Researcher: The target is DNA-directed RNA polymerase subunit Rpo4: MSGRKIDERPVSIPEVKDIMDNIKEQLEKIDAEEGMSHFQEITFSFVNKFVKMEARIAKKIIKFLMEKYTIEELYAINIVNINPQSVPEMRSILEKSFTGKAFSDQQLEIILEELEDIKTA

The starting binder is a nanobody: EVQLVESGGRLVRTGGSLRLSCAASGFTSSIQVMGWFRQAPGKEREVVAAINWNAGSTWHADFVKGRFTISRDNAKNTVYLQMNSLKPEDTAVYYCAASALDYGRGSTVPDYWGQGTQVTVSS

Folding the sequences together gives this model.
């Protein structure tokens, strides 16, 4: 293995689902009766079980959190993966975030409302 | 693997201005967020301002908004804190900090800190 990882980035569960949906569609176009491999099917099933929102919405939320609140990408990804519904859940996710400790309960409540607005828009 | 060196702290009068600098070196491509904390004697360390490395967005704590501005020199991997309208309450050790990706440990934590630079604001 090389000594460092330069081209790797984290992805959210919704993004993995979108990638896998595209792979499945392309495989079916090439081989009309053949879909994903066995390992791909296991991974797809896992992702579908845990996905909480569409990839498009997840990307909007990640960008929103990073731009408005300067939250690290990994913690923004954790937010879309977990889909927190309460201030205690948000605090748990953001406990080690650079800026996350600075948010009051009231600010976290506002953030949760803003996330719901993005999800329903 | 990320090293941070602060500079610029000194004694200034109330109402004065000061610019702090923080140079990042090492594996800087892994940096996600960089910024400034401060710690006054007997108080907890508190975040002052932050900049998102990739998105370029900035955040400032309410107690410094309008007075302090964080910025970045993209070419030098250097972050600045411009401090205007300084008050005695701003007296503290100012620390540069970075949150960087560490895939070898499976987490990104704000775990890189500079040594601190003392800012003292006299009446």
């Amino acid at each position: 293995m090389s000594g460092r990882k330069i081209d790797e980035r984290p992805v959210s569960i919704p993004e993995v689902k979108d990638i896998m949906d595209n792979i499945k569609e392309q495989l079916e176009k090439i081989d009309a009766e053949e879909g994903m491999s066995h390992f791909q099917e296991i991974t797809f099933s896992f992702v579908n079980k845990f996905v909480k929102m569409e990839a498009r919405i997840a990307k909007k939320i990640i960008k929103f959190l990073m731009e408005k609140y300067t939250i690290e990408e990994l913690y923004a990804i954790n937010i879309v993966n977990i889909n927190p519904q309460s201030v205690p859940e948000m605090r748990s996710i953001l406990e080690k975030s650079f800026t996350g400790k600075a948010f009051s309960d009231q600010q976290l409540e506002i953030i949760l409302e803003e996330l719901e607005d993005i999800k329903t828009a | 693997e990320v090293q941070l060196v602060e500079s610029g702290g000194r004694l200034v009068r109330t109402g004065g201005s000061l610019r702090l600098s923080c140079a990042a070196s090492g594996f800087t491509s892994s940096i996600q967020v960089m910024g400034w904390f401060r710690q006054a004697p007997g108080k907890e360390r508190e975040v002052v301002a932050a900049i998102n490395w990739n998105a370029g967005s900035t955040w400032h704590a309410d107690f410094v908004k309008g007075r302090f501005t964080i910025s970045r020199d993209n070419a030098k991997n250097t972050v600045y804190l411009q401090m205007n309208s300084l008050k005695p309450e701003d007296t503290a050790v100012y620390y540069c900090a970075a949150s960087a990706l560490d895939y070898g440990r499976g987490s990104t934590v704000p775990d890189y800190w500079g040594q601190g630079t003392q800012v003292t604001v006299s009446s």

Where do they meet?

Modeller: Numbering sequentially along each chain, target F98 lies against binder V33, F37, V47, A50, A97 and P110. The binder's CDR1 loop touches target T70 and E72, CDR2 reaches M66, E67, T99 and A102, and CDR3 meets P10, E72, L74, Y75 and K96. All structures and outcomes here are computed predictions, not laboratory measurements.

Researcher: Compare W to N at binder position 59 with the starting design: which binds more tightly?

Modeller: The starting design is predicted to, so it remains the working design. In CDR2, W59 rests on target T99 and A102. Asparagine has no reliable placement, and is probably too small and polar to cover that patch.

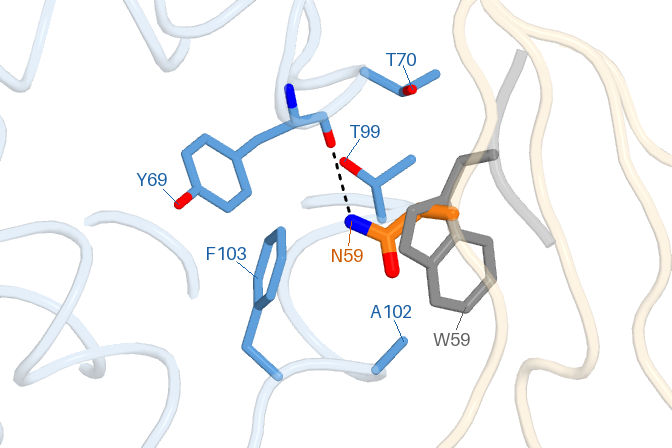
W to N at position 59, with the old side chain gray, the new one orange, and target T70, T99, A102 and F103 blue. In every panel, a dashed line is a polar contact in that particular model; the text goes by what most predictions agree on, which may be fewer bonds.

Researcher: With P to L at position 110, does the binder hold on any differently?

Modeller: Yes, it is predicted to hold better, and L110 joins the working design. The CDR3 proline touches target F98, whereas leucine has no steady partner. Elsewhere, binder Q32 gains a hydrogen bond to the target E73 backbone, and binder S99 and L101 meet target F98 and L74 respectively, while binder V33 and A50 lose F98. Removing proline's backbone constraint may let the loop settle differently.

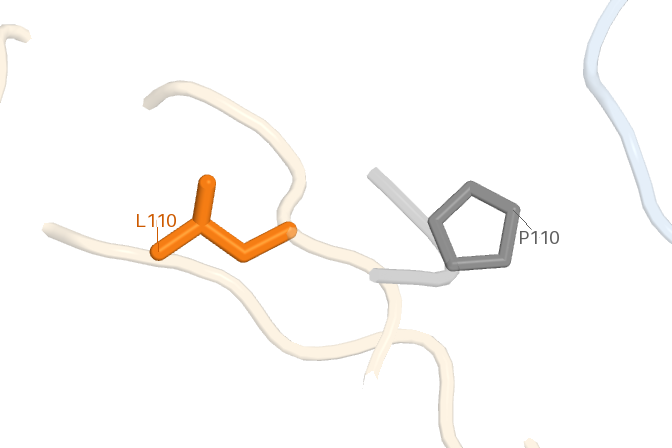
P to L at position 110, with the old binder overlaid on the new pose and no target residue close enough to draw.

Researcher: Tell me if combining V to Y at position 33, G to S at 35 and Y to I at 103 compromises binding.

Modeller: Yes, severely, in the prediction. In CDR1, V33 sits against target T70 and E72, and G35 grazes F98. In CDR3, Y103 now touches target E8 and hydrogen-bonds to its backbone. The variant's pose is uncertain. Crowding at CDR1 is plausible, but no single replacement can be blamed.

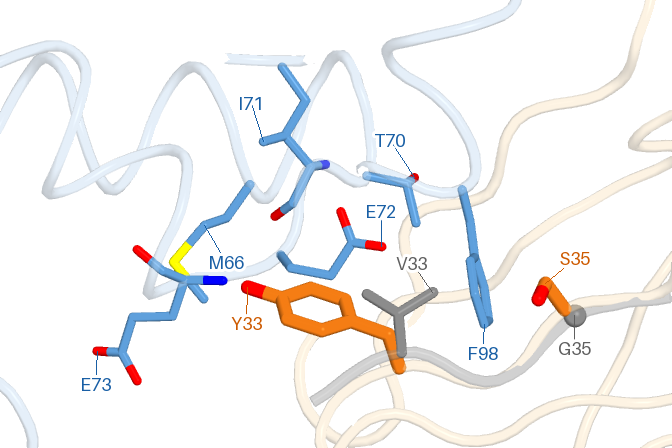
V to Y at position 33 and G to S at 35, overlaid on the earlier pose near target T70, E72 and F98.

Researcher: Is Y to R at position 103 worse at binding than the working design?

Modeller: Yes, it is modelled as far worse. Arginine might seem suited to the acidic target E8, yet no dependable arrangement replaces tyrosine's packing and backbone hydrogen bond. Shape may matter more here than charge.

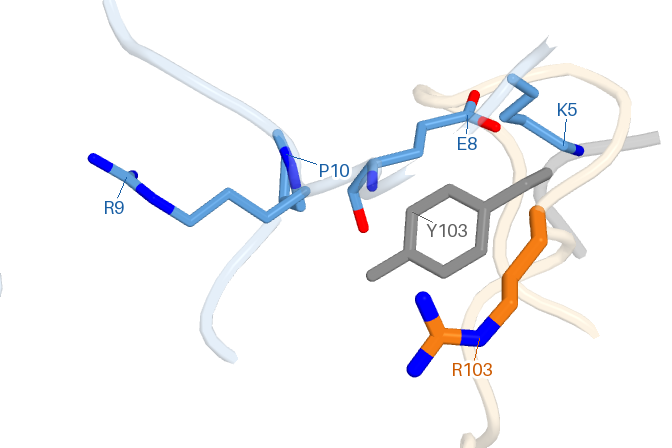
Y to R at position 103, overlaid on the earlier pose near target K5, E8, R9 and P10.

Researcher: Is binding preserved with W to L at position 59?

Modeller: No, predicted binding is reduced. In the working design, W59 spans target T99, A102 and F103, while leucine's contacts are unresolved. Hydrophobicity alone seems a poor substitute for the broad ring.

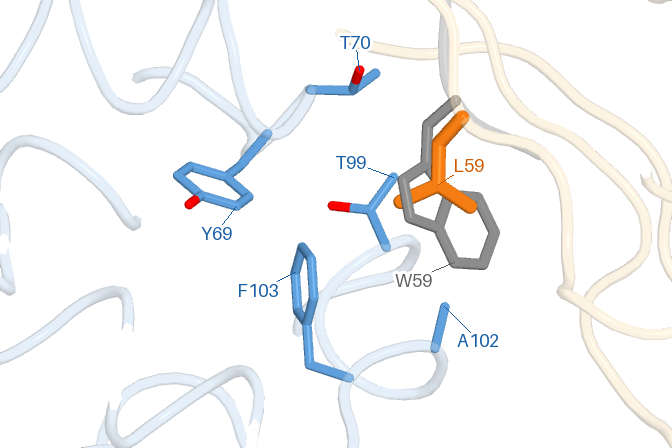
W to L at position 59, beside target T99, A102 and F103.

Researcher: Which binds more tightly, A to L at position 50 or the working design?

Modeller: The working design, by a wide predicted margin. A50 in CDR2 only brushes target T70 and T99, and the leucine variant finds no clear fit. A light contact need not mean spare room, and the extra bulk may push the surfaces apart.

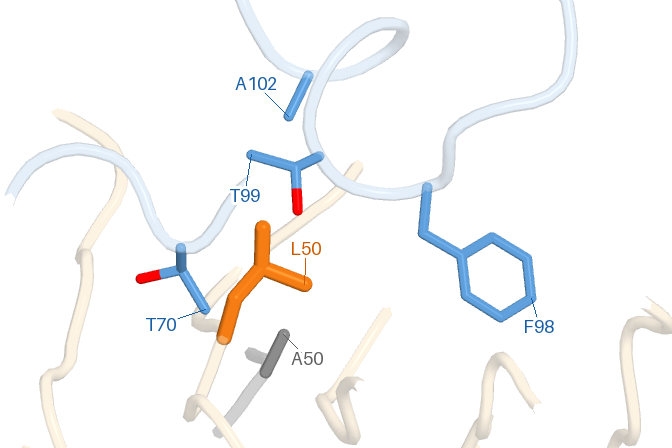
A to L at position 50, near target T70, F98 and T99.

Researcher: Does W to S at position 59 change the binder's hold?

Modeller: Yes, it is expected to weaken greatly. Serine's placement is uncertain, but so short a side chain could hardly replace the ring against target T99, A102 and F103. Losing more surface may explain why it fares worse than asparagine or leucine.

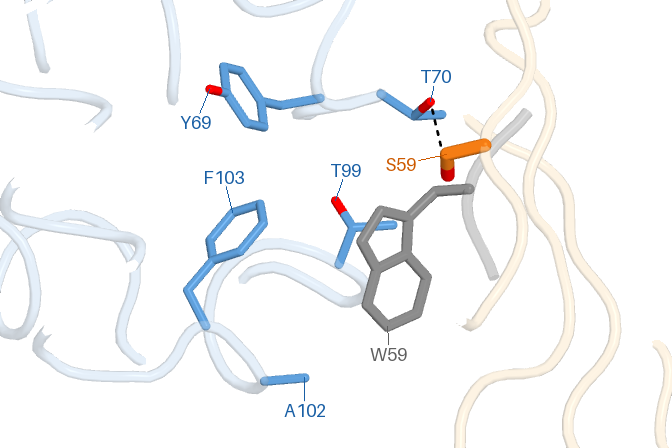
W to S at position 59, beside target T99, A102 and F103.

Researcher: Tell me if Q to Y at position 32, T to Y at 58 and V to T at 109 together compromise binding.

Modeller: Yes, computed binding falls sharply. Binder Q32 lies against target E72 and bonds to the E73 backbone, T58 in CDR2 skims target T70, and V109 in CDR3 leans on target L74 and Y75. With no trustworthy new pose, either added ring or the more polar threonine could be responsible.

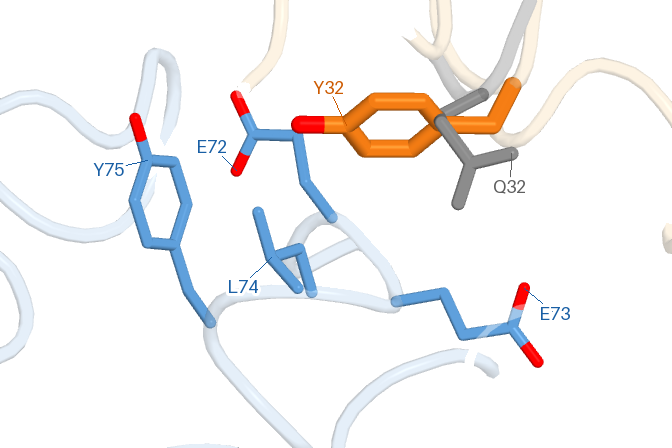
Q to Y at position 32, overlaid on the earlier pose near target E72, E73, L74 and Y75.

Researcher: Is N to S at position 52 worse than the working design?

Modeller: Yes, far worse by prediction. N52 in CDR2 makes only glancing contact with target M66, T70 and I71, and serine cannot be placed reliably. Those contacts do not explain so large a loss.

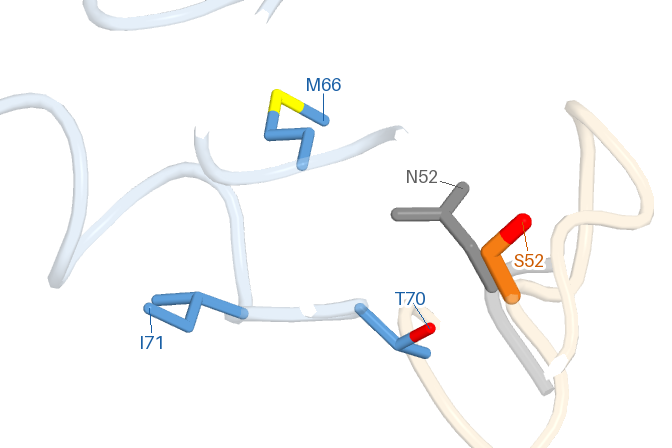
N to S at position 52, near target M66, T70 and I71.

Researcher: Is binding preserved with A to L at position 50, T to A at 58 and Y to R at 103?

Modeller: No, it is predicted to be much reduced. No clear pose replaces the light contacts around target T70 or the hydrogen bond to E8. L50 and R103 are each damaging alone, so this step says little about A58, except that it does not rescue them.

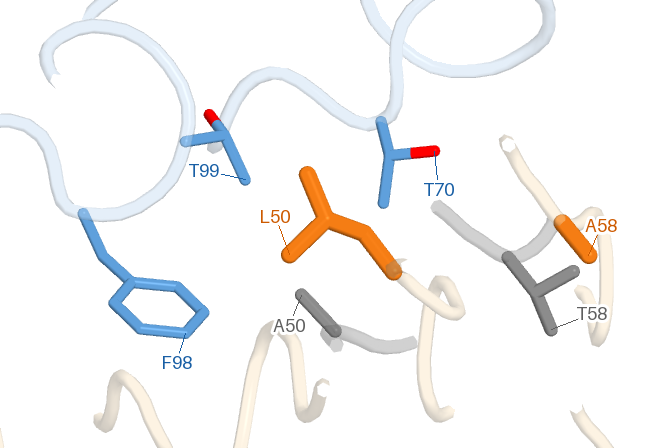
A to L at position 50 and T to A at 58, near target T70, F98 and T99.

Researcher: Compare W to I at position 59 with the working design: which binds more tightly?

Modeller: The prediction favors the working design. Isoleucine, like leucine, has no settled position on target T99, A102 and F103. That patch seems to prefer a wide, flat surface to a branched aliphatic one.

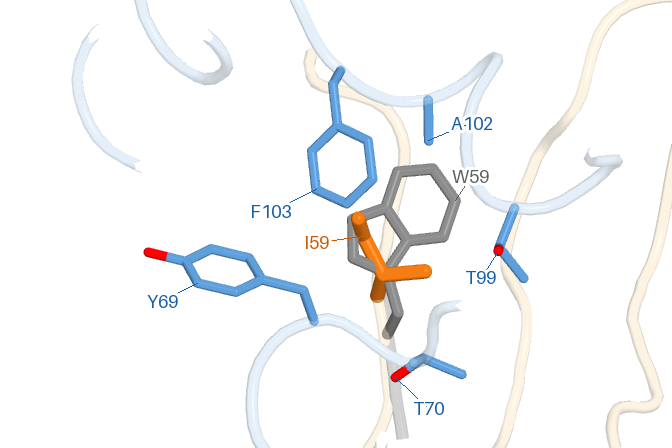
W to I at position 59, beside target T99, A102 and F103.

Researcher: With V to F at position 109, does the binder hold on differently?

Modeller: Yes, its modelled hold weakens. Valine fits against target L74 and Y75, while phenylalanine's contacts are uncertain. The ring suits those neighbors chemically but may be too bulky.

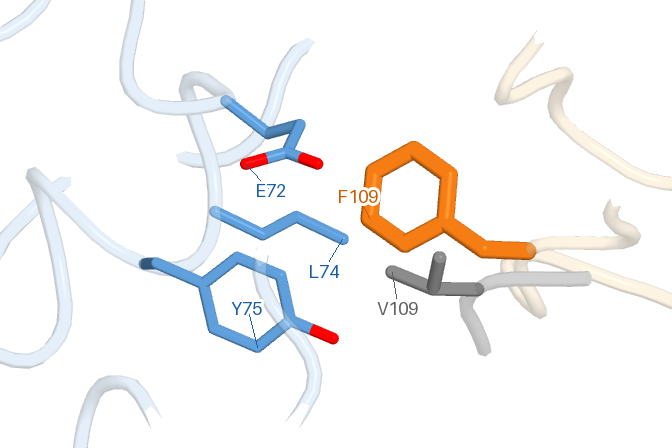
V to F at position 109, near target E72, L74 and Y75.

Researcher: Tell me if V to I at position 33, A to D at 55 and D to E at 111 compromise binding.

Modeller: Yes, the predicted loss is large, and the pose is unresolved. Beforehand, binder V33 touches target T70 and E72, A55 in CDR2 grazes target E67, and D111 in CDR3 meets target F98. The new aspartate might repel E67, though this step cannot separate the replacements.

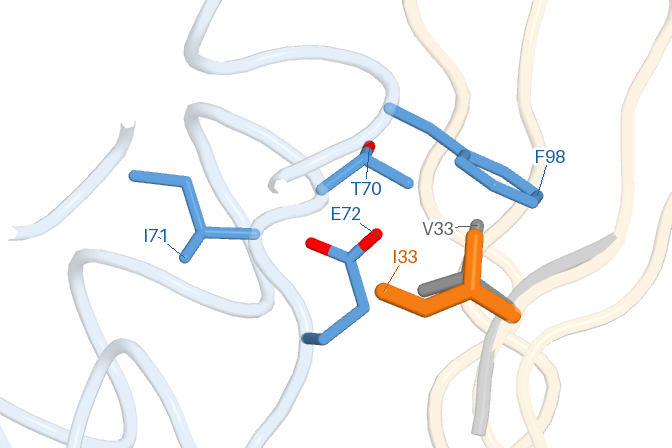
V to I at position 33, overlaid on the earlier pose near target T70, E72 and F98.

Researcher: Is the combination of L to Y at position 101, Y to R at 103 and D to Y at 111 worse at binding?

Modeller: Yes, it is computed to be far worse. Binder L101 lies against target P10 and L74, Y103 against E8 and D111 against F98, and none of their replacements is placed with confidence. R103 could account for the loss by itself, leaving the new tyrosines unjudged.

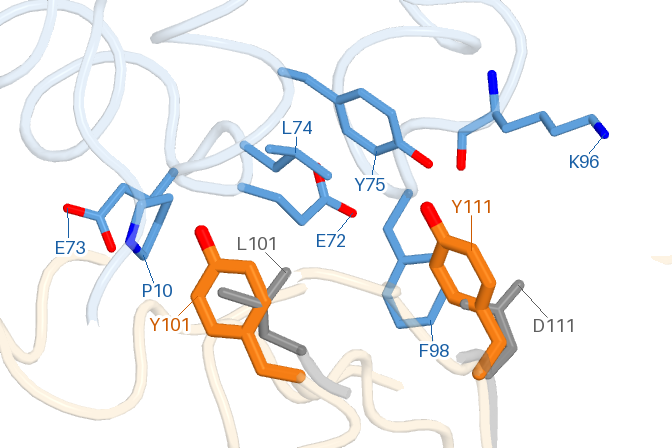
D to Y at position 111 and L to Y at 101, overlaid on the earlier pose near target P10, L74, K96 and F98.

Researcher: Is binding preserved with V to I at position 109?

Modeller: Preserved and improved, in the prediction, so I109 enters the working design. It keeps valine's contacts with target L74 and Y75, while binder Q32 gains packing against target E73 and binder S99 a hydrogen bond to target E72. One extra carbon may fill the space without the crowding of a ring.

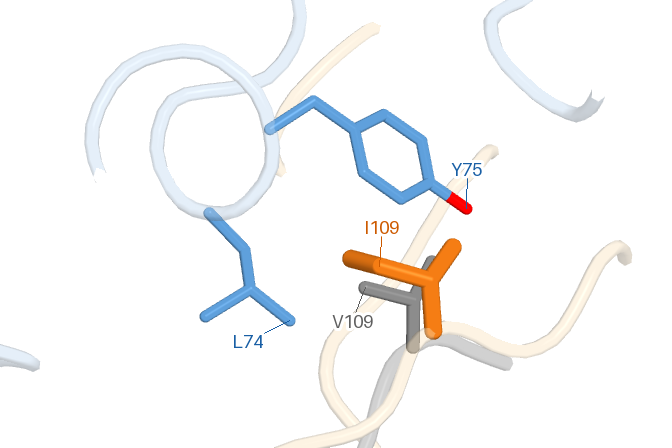
V to I at position 109, beside target L74 and Y75.

Researcher: Take S to G at position 57, I to V at 109 and D to Y at 111. Does that variant or the working design bind more tightly?

Modeller: The variant is predicted to, and it becomes the working design. In CDR2, S57 touches target E67 and hydrogen-bonds to the M66 and E67 backbones, whereas glycine bonds through its own backbone to target T70. The restored V109 packs against target Y75 and forms a backbone hydrogen bond with it, but lacks isoleucine's contact with L74. Y111 keeps the contact with target F98 and adds hydrogen bonds to the backbone of K96, S97 and F98.

Elsewhere, binder V47 and A50 gain contact with target F98, and binder N52 bonds to the target M66 backbone. Binder Q32 loses its bond to target E73, and binder S99 leaves F98. This step alone cannot assign the credit.

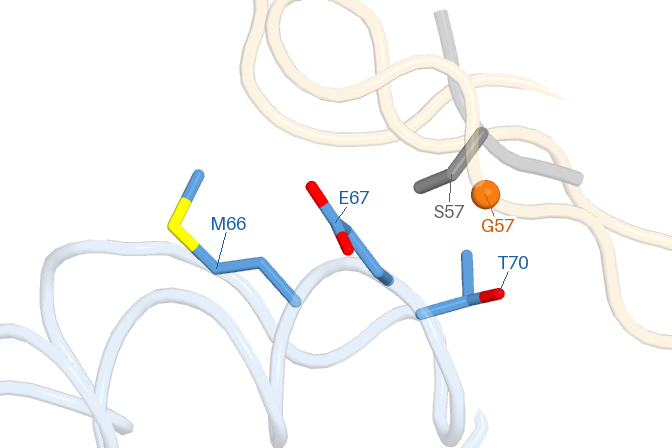
S to G at position 57, near target M66, E67 and T70.

Researcher: With G to S at position 57 alone, does the hold change?

Modeller: Yes, it is predicted to weaken greatly, so glycine stays. Its backbone bond to target T70 gives way to an uncertain pose, even with Y111 present. Glycine therefore matters in this design, perhaps by allowing a closer approach or a turn that serine disfavors.

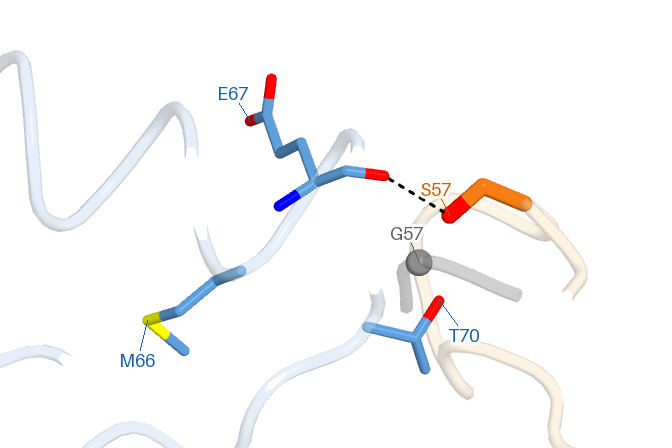
G to S at position 57, near target M66, E67 and T70.

Researcher: Which design is best overall?

Modeller: The one carrying G57, L110 and Y111: EVQLVESGGRLVRTGGSLRLSCAASGFTSSIQVMGWFRQAPGKEREVVAAINWNAGGTWHADFVKGRFTISRDNAKNTVYLQMNSLKPEDTAVYYCAASALDYGRGSTVLYYWGQGTQVTVSS

It is predicted to bind far better than the start, with moderate confidence in its interface.

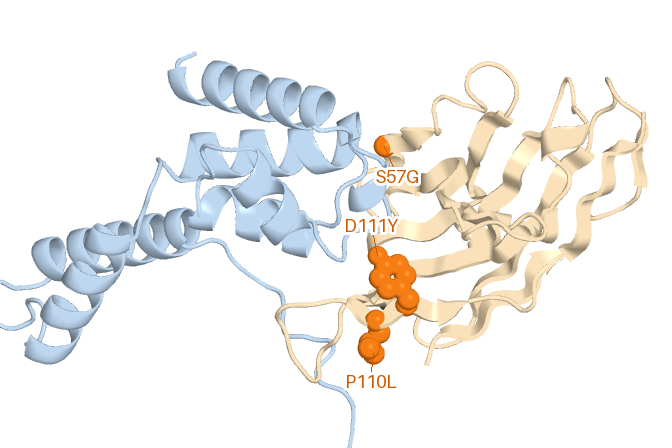
The whole final complex, with the target pale blue, the binder pale orange and side chains that differ from the start as orange spheres.

Researcher: What does this target want from a binder?

Modeller: The predictions favor nonpolar and aromatic side chains around target F98, supplied by binder V33, F37, V47, A50, A97 and Y111. That tyrosine also bonds to the target backbone, although its own benefit is not isolated. In CDR2, they favor a small alanine at 50, asparagine at 52 bonding to the target M66 and I71 backbones, glycine at 57 beside T70, and tryptophan at 59 over T99 and A102.

Polar binder Q32 and S99 meet target E72. In CDR3, the predictions prefer valine or isoleucine at 109 against target Y75, and leucine over proline at 110. They argue against smaller side chains at 59, leucine at 50, serine at 52, restoring serine at 57, and phenylalanine at 109. Arginine at 103 is also disfavored, even though Y103 is not among the final contacts.